# Reading a Nanobody Interface, One Substitution at a Time

The target is the DUF6894 domain-containing protein from Rhizobiaceae.

Target sequence: MPHFYFNLVDHEGFSGGEEAYAFPDVATALVEAEIVLAEMALDGLPQGPLGRLEVEVLDEARVCVGKVSLELRRQIFP

Starting nanobody, the first current lead: QVQLVESGGGLVQAGGSLRLSCTASGYTLSRYTRAWYRQAPGKERELVAAIEVDGDTNYADSVKGRFTISRDNTKNTVSLQMDSLKPEDTAVYYCNAEKKSKRLDLSYQFWGQGTQVTVSS

Computed backbone of the complex, before any changes:
């Protein structure tokens, strides 16, 4: 079963896990990344120029093979 | 980048008190675990105190009963009240904010630049 690394990234800060996790394929790893991203955004997204959170999925060679991101857009109507 | 700014460090006599404060700018940290770490010369950085989102606290054994961590989410601030200070408490104190994922052991962390605390005999 292939192994993947995950990075949590935004414009203002970052985190990278040092441990690899086994998933059947990239698509399955991205689903897990989506759940993590939703968990991190529960309390609101970062305030900043881009205003988003991102999880990168890397293969065993530390090459990025997928990304998931969230961006909050707010519109107030008169 | 989000900045954590520590203040309140300095020189104090043994038995004295200091209150450290750490204010975050650029990002609201109300849903982060807030913590203070310290590092004395030639030693590893160690956890001093942490306060969870729900207010639960955890202290290193060496500071229990003497130090009190608190947070003020409206000011985006975490504080460390340090009483009955000892020369062994001399270190650079760093504030930390961390939010961990339960699923992939990922975390989102911020660190301050540190403030010196010196306790003289």

No laboratory measurement stands behind what follows: the structures are computed, and each effect is called from a structure prediction model's own score for the interface.

## Position 108 in CDR3

Problem: Number the nanobody straight along its chain, and residue 108 falls late in CDR3. Would Y108R be a gain or a loss for predicted binding to the target?

Solution: A gain, and a large one by prediction; this design becomes the current lead. The old Tyr108 packs on the target's Leu8, Asp10 and Leu53 and hydrogen-bonds to Asp10. The new Arg108 keeps Leu53 and forms a salt bridge with Asp10. Since nothing else changes, the credit belongs here, and the likely reason is charge: a positive side chain suits a negative neighbor.

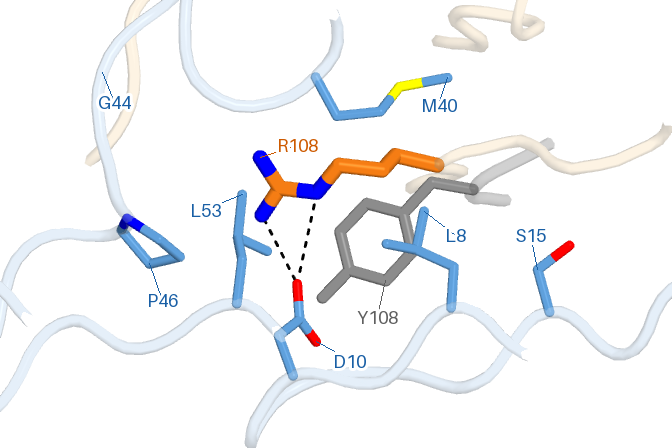
Close-up of Y108R, with the binder's old side chain in gray, its new one in orange, and target residues including Leu8, Asp10 and Leu53 in blue. Each close-up shows one of several predicted models, with close polar atoms joined by dashes; only those that persist from model to model count as bonds in the text.

## The middle of CDR3, with CDR1 alongside

Problem: Now take three substitutions together: G26N in CDR1, with S101R and R103I in CDR3. How does this variant stack up against the current lead on predicted binding?

Solution: Far behind it, so the lead stays. In the lead, binder Ser101 hydrogen-bonds to target Glu39, while Arg103 forms a salt bridge with Glu32 and packs on Ile35 and Val36. Gly26 has no steady contact. The model cannot place the variant with confidence, so there are no new contacts to read. Isoleucine has no charge to offer Glu32, which may be part of the trouble, but the three changes can't be separated.

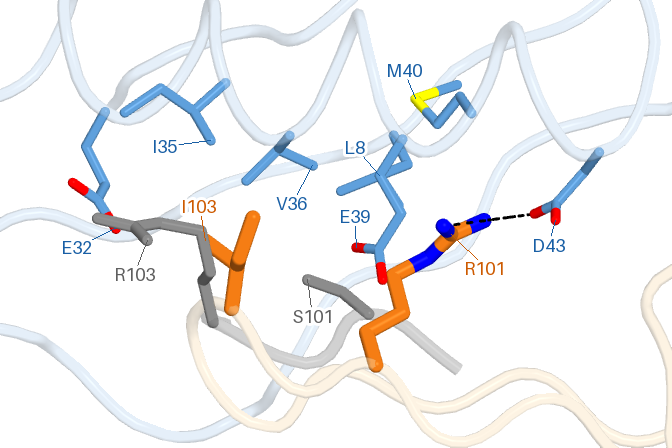
Close-up of the binder substitutions R103I and S101R, with target residues including Glu32, Ile35, Val36 and Glu39.

Problem: Stay in CDR3 and change four residues: K100I, K102M, D105Y and L106F. What is the likely effect?

Solution: Likely a large loss in binding, and the lead is unchanged. Its Lys100 hardly meets the target, and Lys102 offers a backbone hydrogen bond to Glu39. Asp105 does more: its side chain hydrogen-bonds to the backbone of Glu18 and Glu19, and its own backbone bonds to Tyr21. Leu106 packs on Phe6, Asn7 and Leu8. Again the variant's pose is too uncertain to interpret. Two larger aromatic side chains, at 105 and 106, may not fit where smaller ones sat, though the test isolates neither.

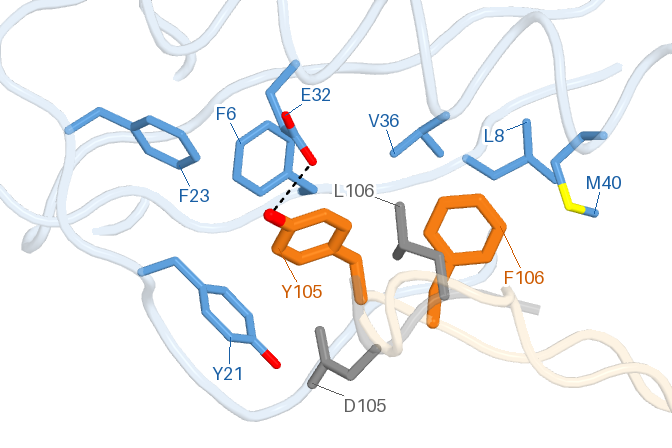
Close-up of the binder substitutions L106F and D105Y, with target residues including Phe6, Leu8, Tyr21 and Val36.

Problem: If R31K in CDR1 and K102S, L104I and R108Y in CDR3 were the only differences from the current lead, would predicted binding remain the same?

Solution: No, it would be expected to decrease, plainly though not drastically. The lead carries on. This time the contacts are readable. Lys31 still packs on target Asp43 but loses Arg31's salt bridge there and its contact with Leu42. Ser102 keeps the backbone bond to Glu39 and adds one from its side chain. Ile104 holds Phe6, Tyr21 and Val36 but drops Glu32. Tyr108 trades the salt bridge with Asp10 for a hydrogen bond. The two weakened links to acidic residues may explain the drop, but the blame remains shared.

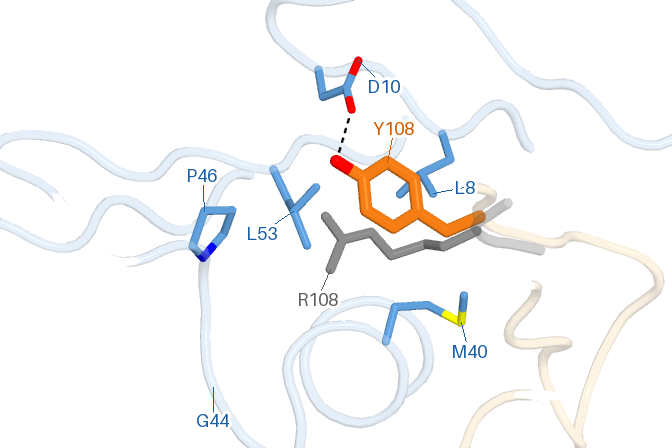
Close-up of the binder substitution R108Y, with target residues including Leu8, Asp10 and Leu53.

## Position 99 and the neighboring loops

Problem: Lys99 sits near the start of CDR3. Would K99L be a gain or a loss for predicted binding to the target?

Solution: Neither one, by prediction; the lead is kept. Lys99 packs on the target's Met40, forms a salt bridge with Asp43 and hydrogen-bonds to the backbone of Glu39. Leu99 retains only Met40. Elsewhere, binder Arg31 gains a backbone hydrogen bond to Asp43 and Leu106 reaches Val36, while Ser101 and Lys102 lose their bonds to Glu39. On paper that looks like a net loss, so the contacts don't really explain the level result.

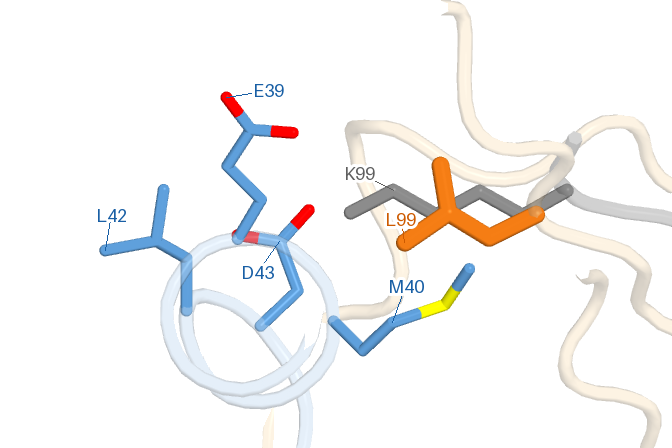
Close-up of the binder substitution K99L, with target residues Glu39, Met40, Leu42 and Asp43.

Problem: Next come Y27P in CDR1 and L104Y, D105E and L106Q in CDR3. How does this variant stack up against the current lead on predicted binding?

Solution: Far behind it, and the lead stands. There, Tyr27 packs along target residues Asp43 to Pro46 and hydrogen-bonds to the backbone of Gly44. Leu104 packs on Phe6, Tyr21, Glu32 and Val36, and Leu106 on Phe6, Asn7 and Leu8. Asp105 holds the backbone of Glu18 and Glu19. No trustworthy pose replaces these contacts. A polar glutamine is a doubtful match for Phe6 and Leu8, but it arrives with three other changes, so its share is unknown.

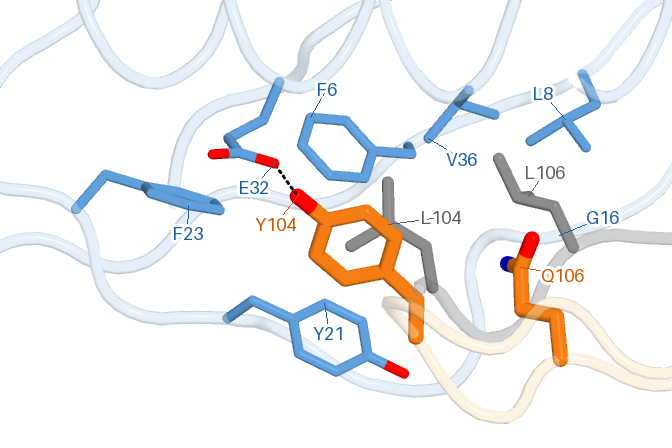
Close-up of the binder substitutions L104Y and L106Q, with target residues including Phe6, Leu8, Tyr21 and Val36.

## Position 106 and what surrounds it

Problem: Combine Y32L in CDR1, T57I in CDR2 and L106I in CDR3. What is the likely effect?

Solution: Likely no real change in binding, so the lead remains as it was. Ile106 keeps Leu106's contacts with the target's Phe6, Asn7 and Leu8 and adds Val36 and Met40. Binder Ser107 also gains a side-chain hydrogen bond to Ser15. Against that, Arg108 loses its salt bridge with Asp10, and Leu32 barely reaches Asp43, on which Tyr32 packed. Residue 57 has no steady contact before or after. Gains and losses may simply offset one another.

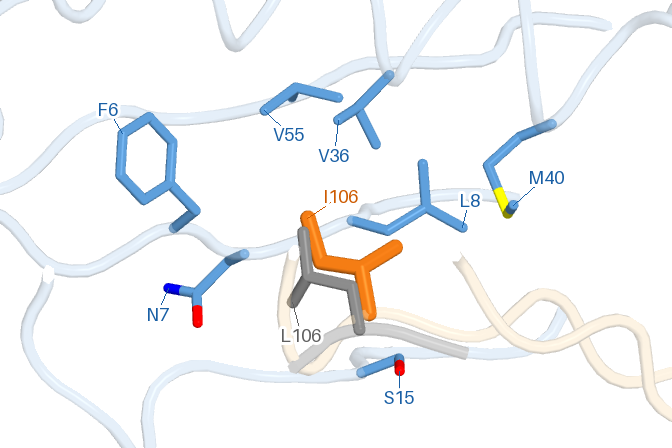
Close-up of the binder substitution L106I, with target residues including Phe6, Leu8, Val36 and Met40.

Problem: If R31E in CDR1, V53T in CDR2 and L106I in CDR3 were the only differences from the current lead, would predicted binding remain the same?

Solution: No, it would be expected to increase, by a plain margin, and this design takes over as the current lead. Ile106 again packs on target residues Val36 and Met40 as well as Phe6, Asn7 and Leu8, and Ser107 again bonds to Ser15 through its side chain. Glu31 gives up Arg31's salt bridge with Asp43 and scarcely touches it. Residue 53 has no steady contact either way. The wider nonpolar contact of Ile106 may help, yet the same substitution sits in the preceding level design, so the contacts don't settle what tips the balance.

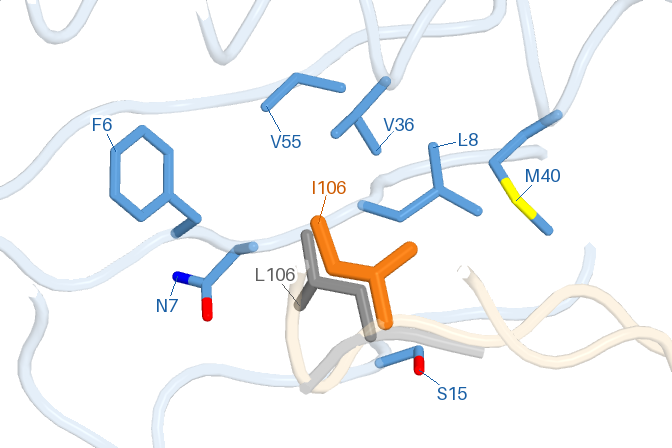
Close-up of the binder substitution L106I, with target residues including Phe6, Leu8, Val36 and Met40.

Problem: Four CDR3 substitutions now go onto the new lead: K102S, L104I, I106L and R108E. Would they be a gain or a loss for predicted binding to the target?

Solution: A loss, and a large one by prediction; the lead holds. Its Arg108 packs on target residues Leu8, Gly44 and Leu53 and hydrogen-bonds to the backbone of Met40 and Gly44. Glu108 instead packs on Phe14 and lies close to Asp10. Leu106 loses Val36 and Met40, while Ser102 keeps its link to Glu39 and Ile104 most of its packing. Two negative charges near each other, Glu108 and Asp10, are a likely cost, though not one this test isolates.

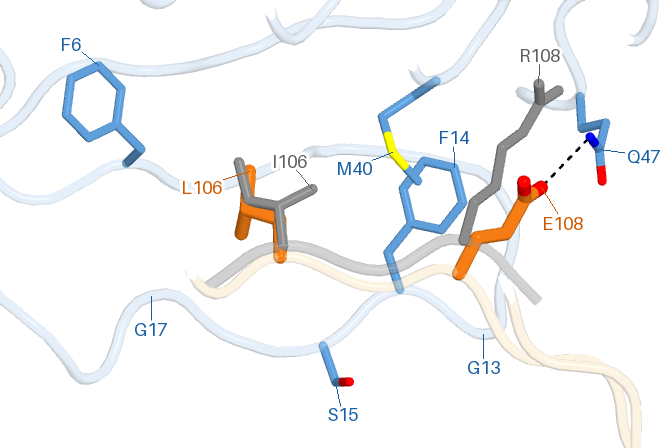
Close-up of the binder substitutions I106L and R108E, with target residues including Phe6, Phe14, Ser15 and Met40.

## Around the target's Asp43

Problem: Change L29V and Y32L in CDR1 along with E98S and K99R in CDR3. How does this variant stack up against the current lead on predicted binding?

Solution: Ahead of it, by a plain margin, and it becomes the current lead. Arg99 keeps Lys99's salt bridge with target Asp43 and its packing on Met40, and adds Leu42, though it loses the hydrogen bond to Glu39's backbone. Leu32 still packs on Asp43. Binder residues Val2 and Thr28 gain hydrogen bonds to Asp43, and Phe110 packs there too. Residues 29 and 98 have little or no contact. Arginine's size and positive charge may suit this spot, but the credit is shared among four changes.

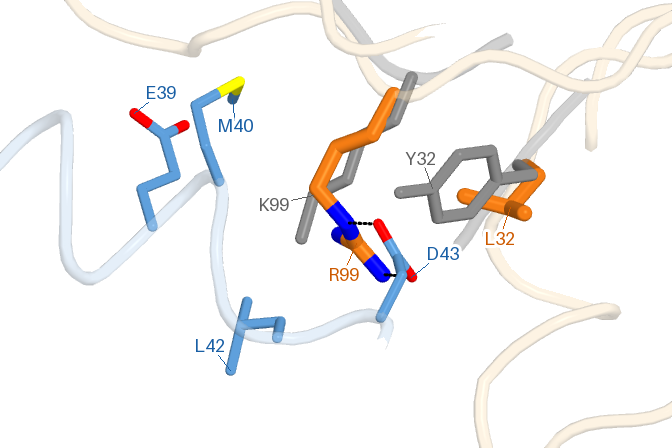
Close-up of the binder substitutions K99R and Y32L, with target residues Glu39, Met40, Leu42 and Asp43.

## Along CDR3, from 99 to 108

Problem: A single substitution this time, in the middle of CDR3. What is the likely effect of L104I?

Solution: Likely no real change in binding, and the lead is retained. Ile104 still packs on the target's Phe6, Tyr21 and Val36, losing only Glu32; nearby, Ile106 lets go of Phe6. Leucine and isoleucine are both nonpolar and equal in size, which probably explains why the swap is tolerated.

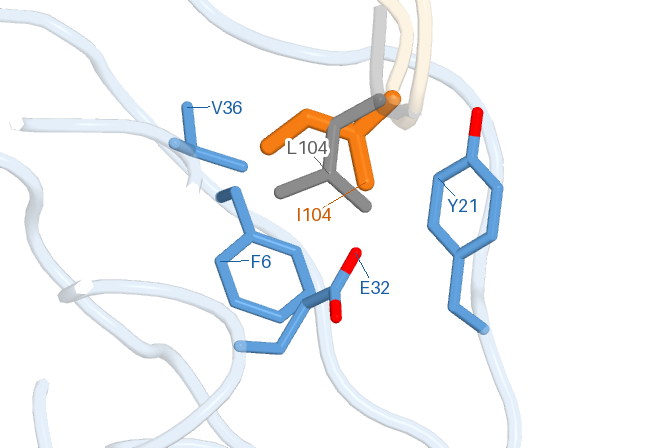
Close-up of the binder substitution L104I, with target residues Phe6, Tyr21, Glu32 and Val36.

Problem: If S101F, S107R and R108H, all in CDR3, were the only differences from the current lead, would predicted binding remain the same?

Solution: No, it would be expected to decrease, and by a lot. The lead is unchanged. Its Ser101 hydrogen-bonds to target Glu39, its Ser107 bonds to Ser15 through both backbone and side chain, and its Arg108 packs on Leu8, Met40 and Leu53 while bonding to the backbone of Met40 and Gly44. The variant has no reliable pose. Phenylalanine cannot replace the side-chain hydrogen bond of Ser101, one possible cost among three changes.

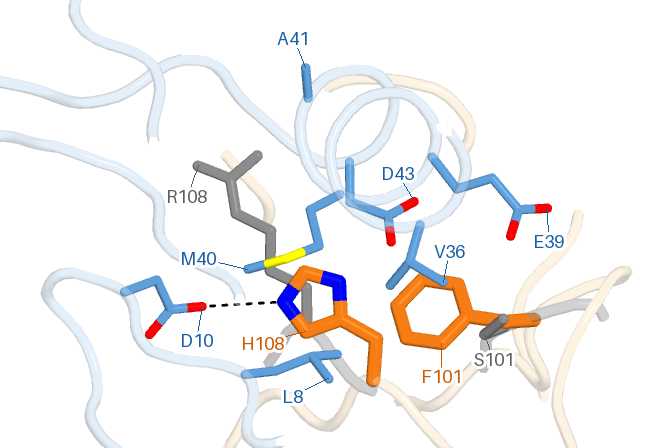
Close-up of the binder substitutions R108H and S101F, with target residues including Leu8, Glu39, Met40 and Asp43.

Problem: Return to residue 99, now an arginine. Would R99I be a gain or a loss for predicted binding to the target?

Solution: A loss, and a large one by prediction, so Arg99 stays in the lead. Ile99 still packs on target Asp43 but gives up the salt bridge there and the contacts with Met40 and Leu42. Thr28's hydrogen bond to Asp43 goes as well. Is lost charge the whole story? Probably not, because K99L also removes a charge and comes out level in an earlier lead. Leu99 keeps Met40, however, and Ile99 does not, so losing both kinds of contact may be what hurts.

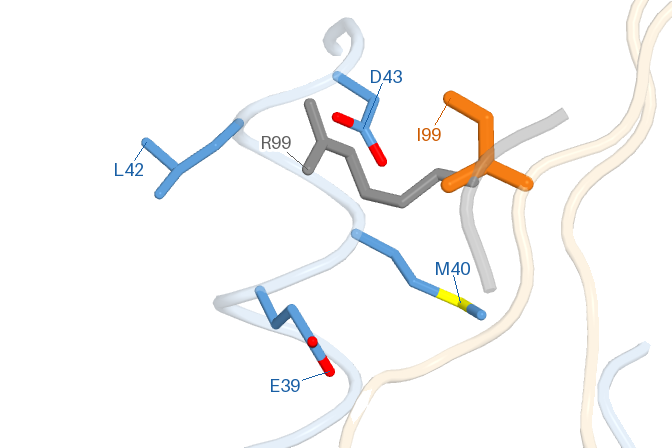
Close-up of the binder substitution R99I, with target residues Glu39, Met40, Leu42 and Asp43.

Problem: Lys102 has so far changed only in company. How does the K102S variant, on its own, stack up against the current lead on predicted binding?

Solution: Roughly level, so the lead keeps its lysine. Both residues make a backbone hydrogen bond to target Glu39, and Ser102 adds one from its side chain, while Leu32 loses its packing on Asp43. The shared backbone bond probably explains why the side chain matters little here.

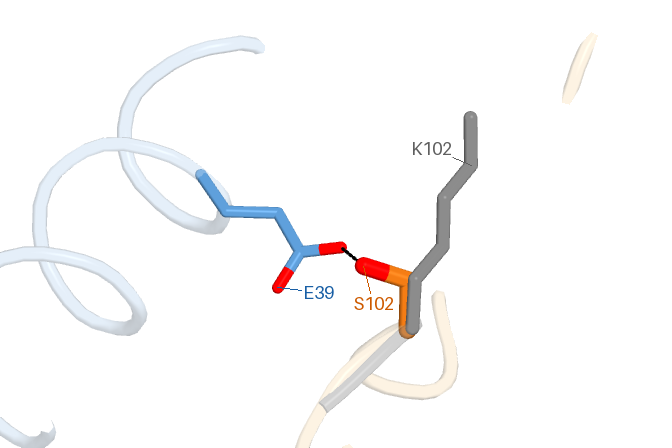
Close-up of the binder substitution K102S, with target residue Glu39.

Problem: Put L32F in CDR1 together with K102S, I106L and S107A in CDR3. What is the likely effect?

Solution: Likely a large loss in binding; the lead survives intact. Phe32 still packs on target Asp43, and K102S alone is level, so neither is an obvious culprit. Leu106 loses Val36 and Met40, and Ala107 keeps only its backbone bond to Ser15. Val2 and Thr28 also lose their hydrogen bonds to Asp43. Alanine's lack of a polar group accounts for the missing bond to Ser15, but how much that costs is unresolved.

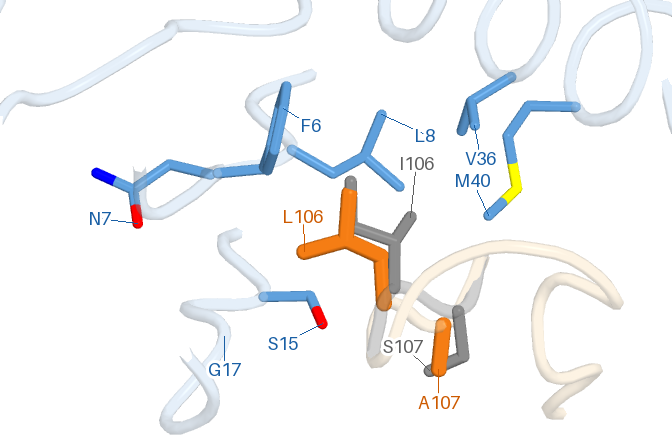
Close-up of the binder substitutions I106L and S107A, with target residues including Phe6, Ser15, Val36 and Met40.

Problem: If D105G in CDR3 were the only difference from the current lead, would predicted binding remain the same?

Solution: No, it would be expected to decrease, plainly, and the lead keeps Asp105. That side chain hydrogen-bonds to the backbone of the target's Gly17, Glu18 and Glu19, and the residue's own backbone bonds to Tyr21. Gly105 only grazes Gly17 and Tyr21. Arg103 gains a salt bridge with Glu39, evidently not enough to compensate. Glycine has no side chain to make those bonds, the likely reason for the drop.

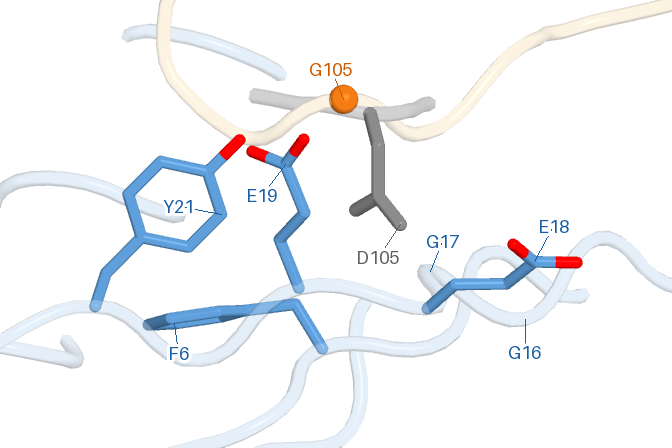
Close-up of the binder substitution D105G, with target residues including Gly16, Gly17, Glu18, Glu19 and Tyr21.

## The whole interface

The overall best is the lead that combines Y108R, then R31E, V53T and L106I, then L29V, Y32L, E98S and K99R. It is predicted to be far better than the start, and its modelled interface is held with moderate confidence.

Final nanobody sequence: QVQLVESGGGLVQAGGSLRLSCTASGYTVSELTRAWYRQAPGKERELVAAIETDGDTNYADSVKGRFTISRDNTKNTVSLQMDSLKPEDTAVYYCNASRKSKRLDISRQFWGQGTQVTVSS

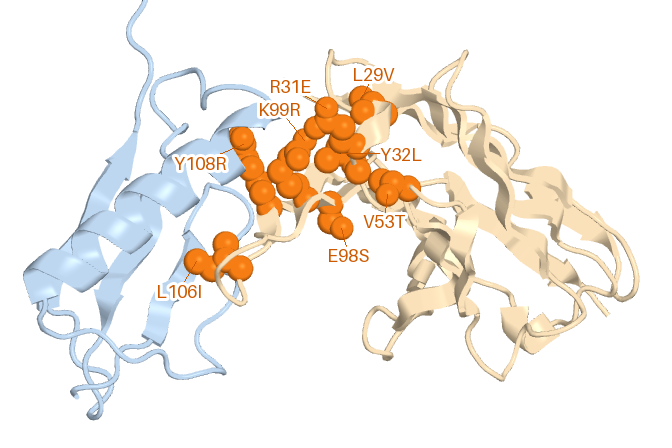
The whole final complex, with the target in pale blue, the binder in pale orange, and the side chains that differ from the start as orange spheres.

## What this target wants from a binder

The predictions favor a CDR3 that mixes nonpolar packing with well-placed charge and hydrogen bonds. At 104, a medium-sized nonpolar side chain suits Phe6, Tyr21 and Val36, and leucine and isoleucine do equally well. At 106, isoleucine reaches the most nonpolar surface, though its benefit is never isolated; phenylalanine and glutamine appear only in groups that fail.

Position 105 favors aspartate over glycine, for its bonds to the target's backbone at residues 17 to 19. Position 108 favors arginine over tyrosine, and a negative charge beside Asp10 looks unwise. At 99, arginine serves well against Met40, Leu42 and Asp43, and isoleucine is best avoided there.

Ser101, Arg103 and Ser107 are worth keeping for their bonds to Glu39, Glu32 and Ser15, but with less certainty, since each changes only alongside others. Position 102 accepts lysine or serine, probably because its backbone does the work. In CDR1, the value of Glu31 and Leu32 remains open.